# Fitting an antibody to a charged helical face of a DUF465 protein

A surface crowded with charges is an awkward place to bind, because each charge that loses its water needs a new partner. This site on a bacterial DUF465 domain-containing protein combined helices rich in glutamate, aspartate and arginine with a short, largely hydrophobic loop. An antibody Fv had to accommodate both.

Target: MSETGHDLHSLFPGQGPALHALKLQDAHFRTLAEQHHDVTLEIQRIEDGLVAASDQRVEALKKQRLQLLDEVAALVAAHEAA

Starting Fv: VH: QVQLQESGPGLVAPSQSLSITCTVSGFSLSTALINWVRQPPGKGLEWLGMITSLGDTIYNSALKSRLSISKDNSKSQVFLKMNSLHTDDTARYYCARDYEDGMEYWGQGTTLTVSS VL: DIVLTQSPASLSASVGETVTITCRASGNVGKHLAWYQQKQGKSPQLLVYSASTLADGVPSRFSGSGSGTQYSLKINSLQPEDFGSYYCQHLRKGQWTFGGGTKLEIK

HC and LC denote the antibody's heavy and light chains, each numbered sequentially. All structures and binding outcomes here were computed, and none was measured. Each round was compared with the baseline, the best design up to that point.

## Round 1: HC L to Q at position 33

This CDR-H1 mutation was predicted to be strongly deleterious. HC L33 had rested against target E42, whereas the glutamine variant had no reliable bound structure. Glutamate has a nonpolar stem beneath its charge, which leucine may have covered better than a polar amide could. The starting design remained the baseline.

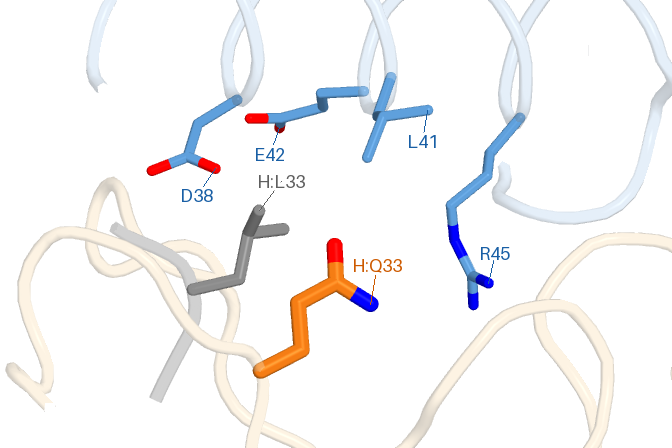
HC L to Q at position 33 (old side chain gray, new orange), with target D38, L41, E42 and R45 in blue. Here and below, any dashes link polar atoms that lie close in one sampled model; some don't hold up in repeat predictions, and the text doesn't count them.

## Round 2: LC G to N at position 94

Asparagine at this CDR-L3 position was predicted to be beneficial. LC G94 had formed a backbone-to-backbone hydrogen bond with target L50. N94 kept it and added a hydrogen bond to the backbone of target A52, probably anchoring the loop more firmly. Even a hydrophobic loop offers polar partners along its main chain. The mutation was carried forward.

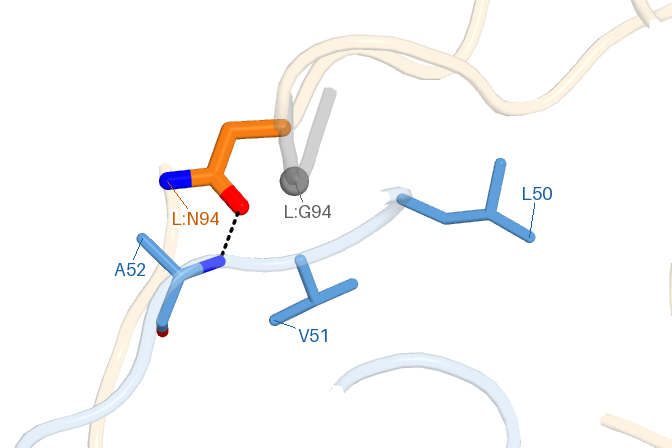
LC G to N at position 94, with target L50, V51 and A52.

## Round 3: HC L to Q at position 54; LC H to Y at position 32

The pair was predicted to be deleterious and was dropped. In CDR-H2, HC L54 had touched target R57 and L61, but Q54 reached only R57. In CDR-L1, LC Y32 kept histidine's contact with target L50 and added packing and a hydrogen bond with target D48. Other contacts shifted too, including loss of the hydrogen bond from HC E100 to target H37, so neither mutation could be blamed alone.

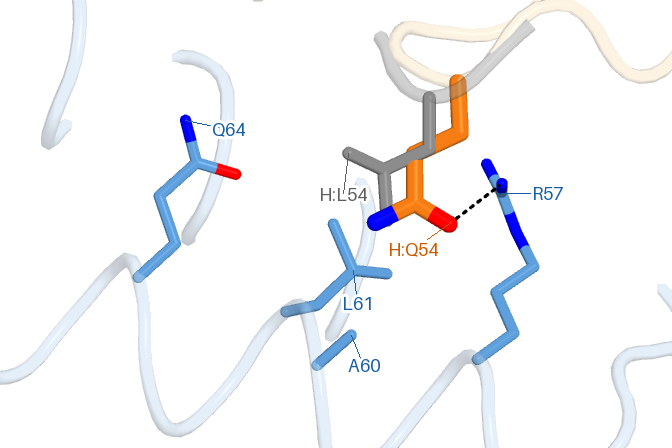
HC L to Q at position 54, with target R57, A60, L61 and Q64.

## Round 4: HC E to D at position 100; LC L to V at position 91 and K to A at position 93

These three shorter side chains were predicted to be strongly deleterious together, and were rejected. HC E100 had hydrogen-bonded to target H37 and R45, LC L91 had packed against target R45 and L50, and LC K93 had bonded to L50 backbone to backbone. Lost reach was a possible cause, but no dependable complex emerged to show it.

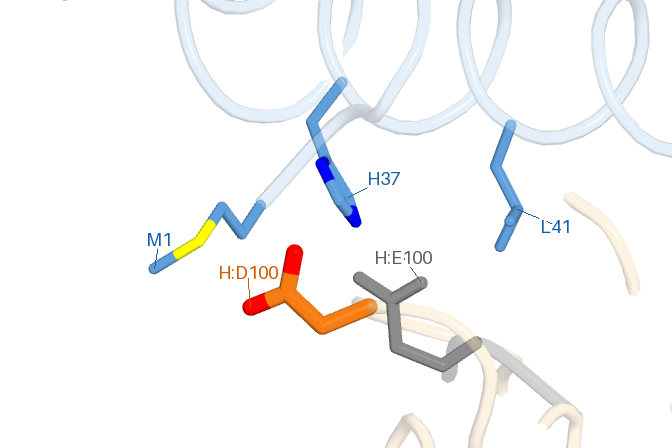
HC E to D at position 100, with target M1, H37 and L41.

## Round 5: HC L to Y at position 54; LC H to F at position 32 and N to D at position 94

The prediction for this trio was strongly deleterious, so the baseline stood. The original residues had engaged target R57, L61, L50 and A52, and the variant could not be placed with confidence. Tyrosine may have crowded its site. Aspartate also lacks asparagine's side-chain hydrogen-bond donor, which might have mattered beside the target backbone.

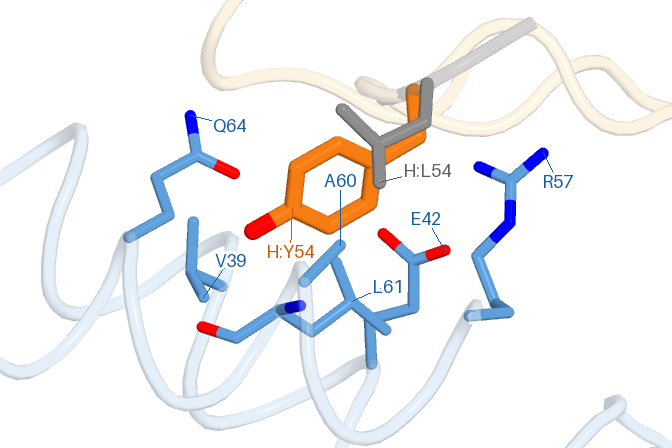
HC L to Y at position 54, with target V39, E42, R57, A60, L61 and Q64.

## Round 6: HC T to V at position 52; LC Q to T at position 95

Together these mutations were predicted to be beneficial, and both joined the baseline. HC V52 packed against target E42 as threonine had, with a methyl in place of a hydroxyl. Neighboring HC S53 gained a backbone hydrogen bond to target R57. LC position 95 made no lasting target contact in either form. A subtle reseating of CDR-H2 was plausible, though the two effects were not separated.

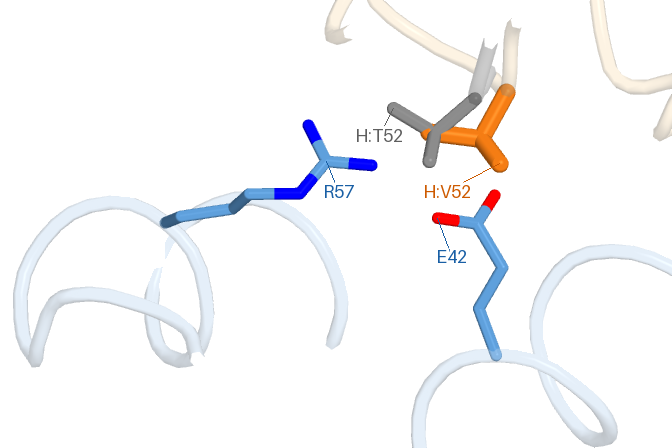
HC T to V at position 52, with target E42 and R57.

## Round 7: HC L to Q at position 54

On its own, this mutation was predicted to be deleterious and was not kept. HC L54, which now lay against target A60 and L61, gave way to a glutamine that hydrogen-bonded to target R57. HC S53 also gained a bond to R57, while HC R97 lost packing against target E34. In this background, the new polar contacts apparently did not repay the lost packing.

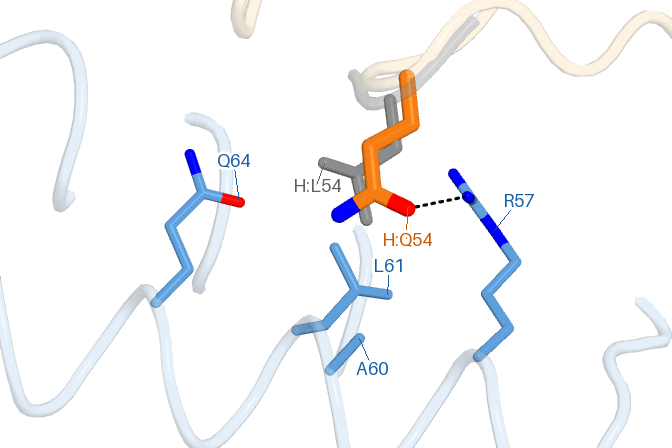
HC L to Q at position 54, with target R57, A60, L61 and Q64.

## Round 8: HC L to Q at position 54; LC R to G at position 92 and K to P at position 93

This combination was predicted to be beneficial and became the baseline. HC Q54 again gave up target A60 and L61, this time both packing against and hydrogen-bonding to target R57. HC D56 lost its salt bridge to that arginine. LC G92 and P93 only grazed the target loop, and the backbone bond from LC position 93 to target L50 disappeared, but LC H32 gained packing against target D48.

Since Q54 alone had been unfavorable, the LC pair evidently made the difference. Flexible glycine beside rigid proline may have reshaped CDR-L3.

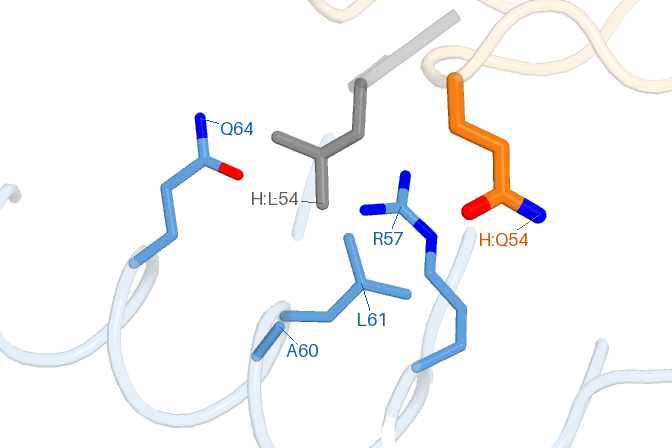
HC L to Q at position 54, with target R57, A60, L61 and Q64.

## Round 9: HC I to L at position 34 and I to F at position 58; LC H to Y at position 32

The net effect was predicted to be neutral, and none of the three was adopted. HC F58 extended isoleucine's contact with target V51 to include A52, and LC Y32 added a hydrogen bond to target D48. LC N94 recovered its bond to target A52, which had lapsed. HC position 34 had no stable contact either way. The contacts did not explain why these additions brought no predicted gain.

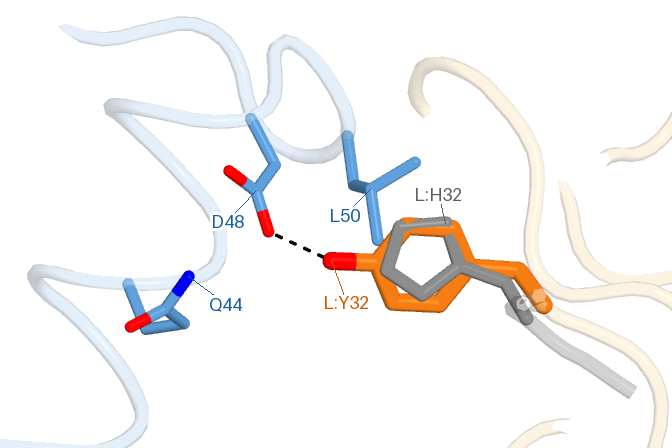
LC H to Y at position 32, with target Q44, D48 and L50.

## Round 10: HC R to Y at position 97; LC P to Y at position 93

The two tyrosines were predicted to be strongly deleterious and were discarded. In CDR-H3, HC R97 had formed salt bridges with target E34 and D38. Y97 packed against and hydrogen-bonded to D38, but could not balance either charge. LC Y93, like proline, merely brushed target G49 and L50. The lost salt bridges were the likeliest cause, although removing proline may have contributed.

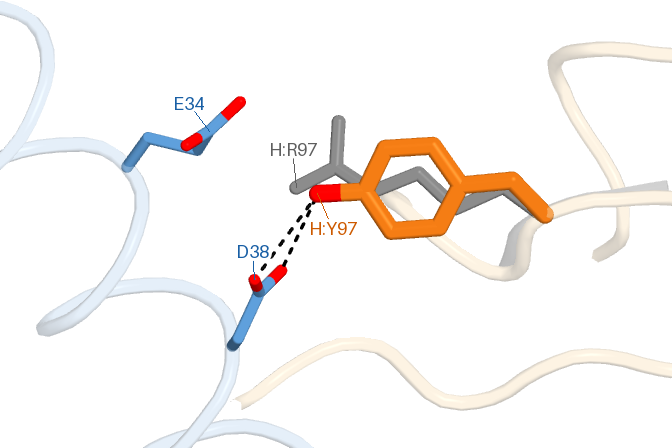
HC R to Y at position 97, with target E34 and D38.

## Round 11: HC L to S at position 33 and D to G at position 98

This double mutation was predicted to be strongly deleterious, leaving the baseline unchanged. It removed both the leucine against target E42 and the aspartate that formed a salt bridge with target R45, and no credible binding geometry was found. Either loss might have been enough.

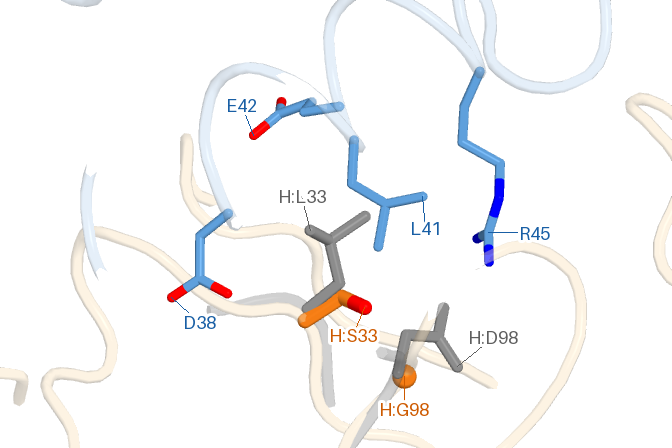
HC L to S at position 33 and D to G at position 98, with target D38, L41, E42 and R45.

## Round 12: HC I to L at position 34

Tested alone, this swap was predicted to be neutral. Neither isomer made sustained contact with the target, consistent with a conservative change outside the binding surface. Isoleucine was retained.

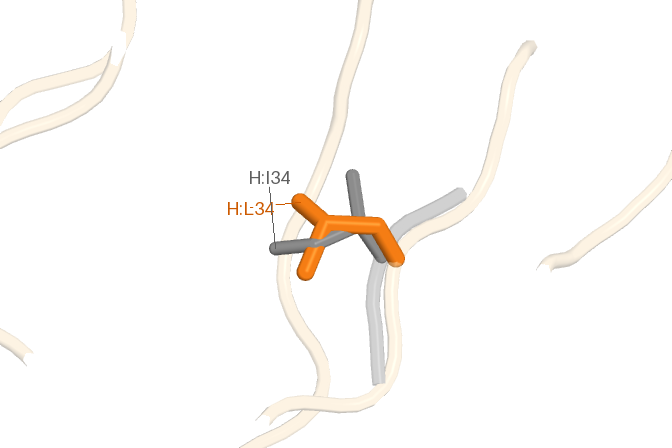
Close-up of HC I to L at position 34.

## Round 13: HC V to T at position 52; LC G to R at position 92 and P to K at position 93

Restoring these three starting residues was predicted to be strongly deleterious, and the baseline held. HC V52 had packed against target E42, while LC G92 and P93 had only skimmed the target loop. The revertant had no trustworthy pose. This fitted the idea that HC Q54 depended on the altered CDR-L3, although the valine was removed at the same time.

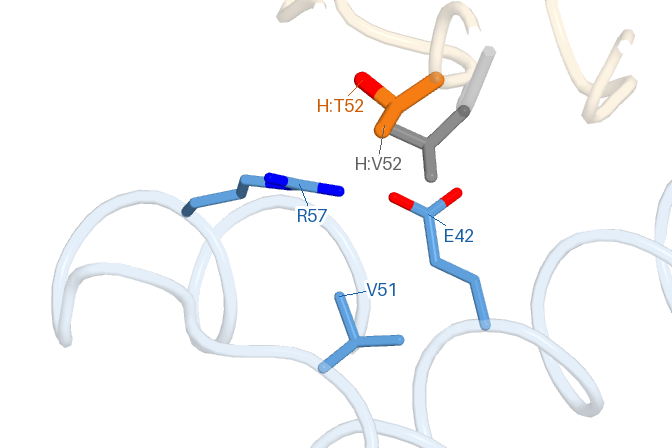
HC V to T at position 52, with target E42, V51 and R57.

## Round 14: HC E to G at position 100

Glycine here was predicted to be deleterious, so glutamate stayed. HC E100 had only marginal contact with target H37, L41 and R45 in this baseline, whereas G100 made backbone hydrogen bonds to H37 and R45. The contacts therefore did not account for the result. A floppier CDR-H3 or the loss of charge near R45 might have.

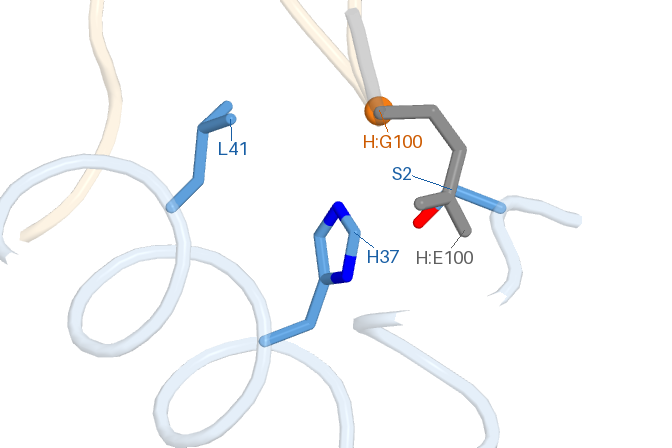
HC E to G at position 100, with target S2, H37 and L41.

## Round 15: HC I to F at position 58; LC H to Y at position 32 and W to M at position 96

This set was predicted to be beneficial, and all three mutations were carried forward. As in round 9, HC F58 covered target V51 and A52, LC Y32 hydrogen-bonded to target D48, and LC N94 regained its bond to target A52. LC W96 had lightly touched target R45, L50 and V51, while M96 grazed only R45. Meanwhile, LC L91 gained packing against R45 and L50.

The contrast with round 9 pointed to the slimmer methionine, which perhaps let its neighbors settle closer. It was not tested alone, however.

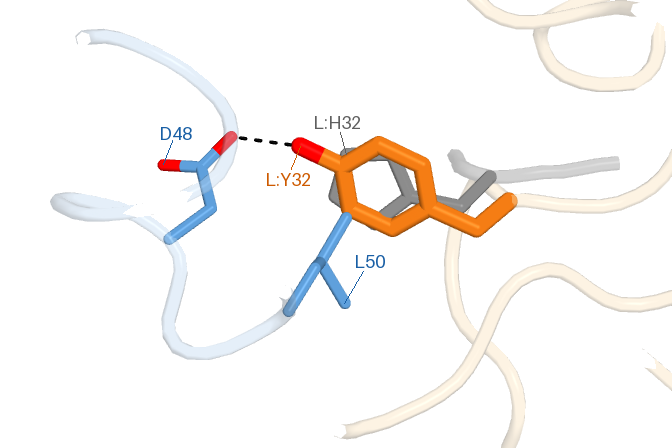
LC H to Y at position 32, with target D48 and L50.

## Round 16: HC Y to Q at position 99

A strongly deleterious effect was predicted for this CDR-H3 mutation, and tyrosine was kept. HC Y99 had lain against target H37, and with glutamine the complex could not be modelled reliably. A broad aromatic ring probably supported the histidine in a way that a flexible amide could not.

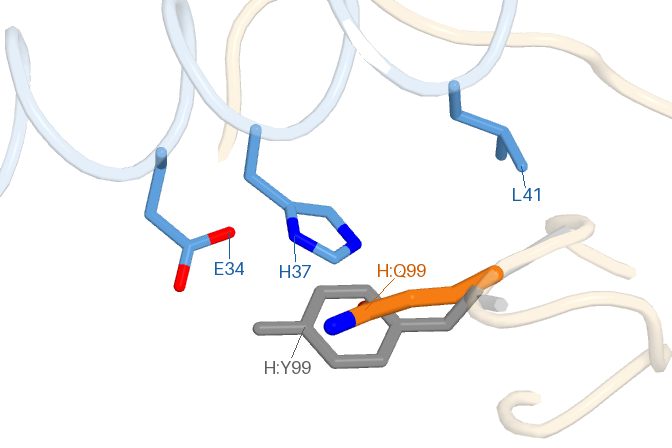
HC Y to Q at position 99, with target E34, H37 and L41.

## Round 17: HC L to F at position 33 and F to W at position 58; LC Y to F at position 32

These aromatic replacements were predicted to be strongly deleterious and were set aside. HC L33 had fitted against target E42 and R45, and HC F58 against target V51 and A52, so larger side chains may have crowded both sites. LC F32 also lacked the hydroxyl that could bond to target D48. With no convincing bound structure, these explanations remained tentative.

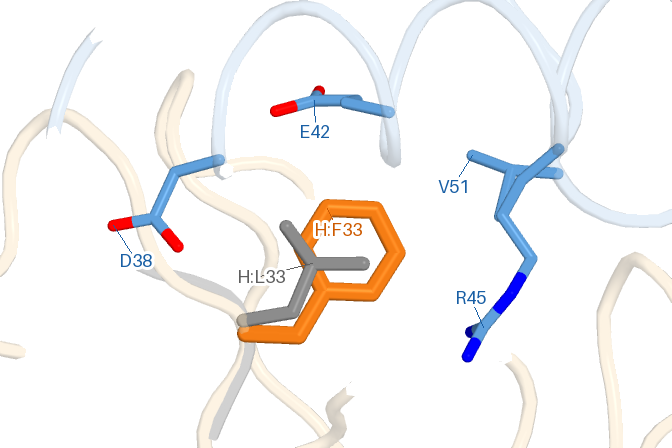
HC L to F at position 33, with target D38, E42, R45 and V51.

## The resulting design

The best design was the baseline from round 15. It carried HC V52, Q54 and F58, together with LC Y32, G92, P93, N94, T95 and M96. It was predicted to bind far better than the starting Fv, with a confidently modelled interface.

Final Fv: VH: QVQLQESGPGLVAPSQSLSITCTVSGFSLSTALINWVRQPPGKGLEWLGMIVSQGDTFYNSALKSRLSISKDNSKSQVFLKMNSLHTDDTARYYCARDYEDGMEYWGQGTTLTVSS VL: DIVLTQSPASLSASVGETVTITCRASGNVGKYLAWYQQKQGKSPQLLVYSASTLADGVPSRFSGSGSGTQYSLKINSLQPEDFGSYYCQHLGPNTMTFGGGTKLEIK

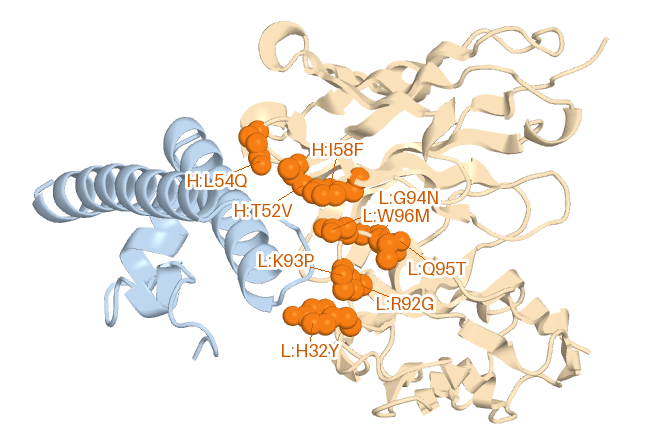
The final complex, with the target pale blue, the antibody pale orange and side chains that differ from the start as orange spheres.

## What the predictions favored

On the helices, the predictions favored complementary charges: HC R97 facing target E34 and D38, and HC D98 and D101 facing target R45. Packing flanked these pairs, with a medium-sized aliphatic residue at HC 33 against target E42 and R45, and an aromatic ring at HC 99 against target H37. Small polar HC S28, T31 and S53 supplied hydrogen bonds to target Q35, D38 and E42, respectively. HC Q54 suited target R57, but was favored only alongside LC G92 and P93.

Around the target loop, the favored arrangement combined nonpolar cover with well-placed hydrogen bonds. HC F58 covered target V51 and A52, LC L91 and Y32 covered target L50, Y32 also bonded to target D48, and LC N94 held the loop's backbone. A slimmer residue at LC 96 appeared to help.

The predictions argued against glutamine at HC 33 or 99 and glycine at HC 100. Less directly, since the mutations came in groups, they discouraged removing the charges at HC 97 and 98 or enlarging HC L33 and F58. Extra hydrogen bonds alone did not ensure better predicted binding.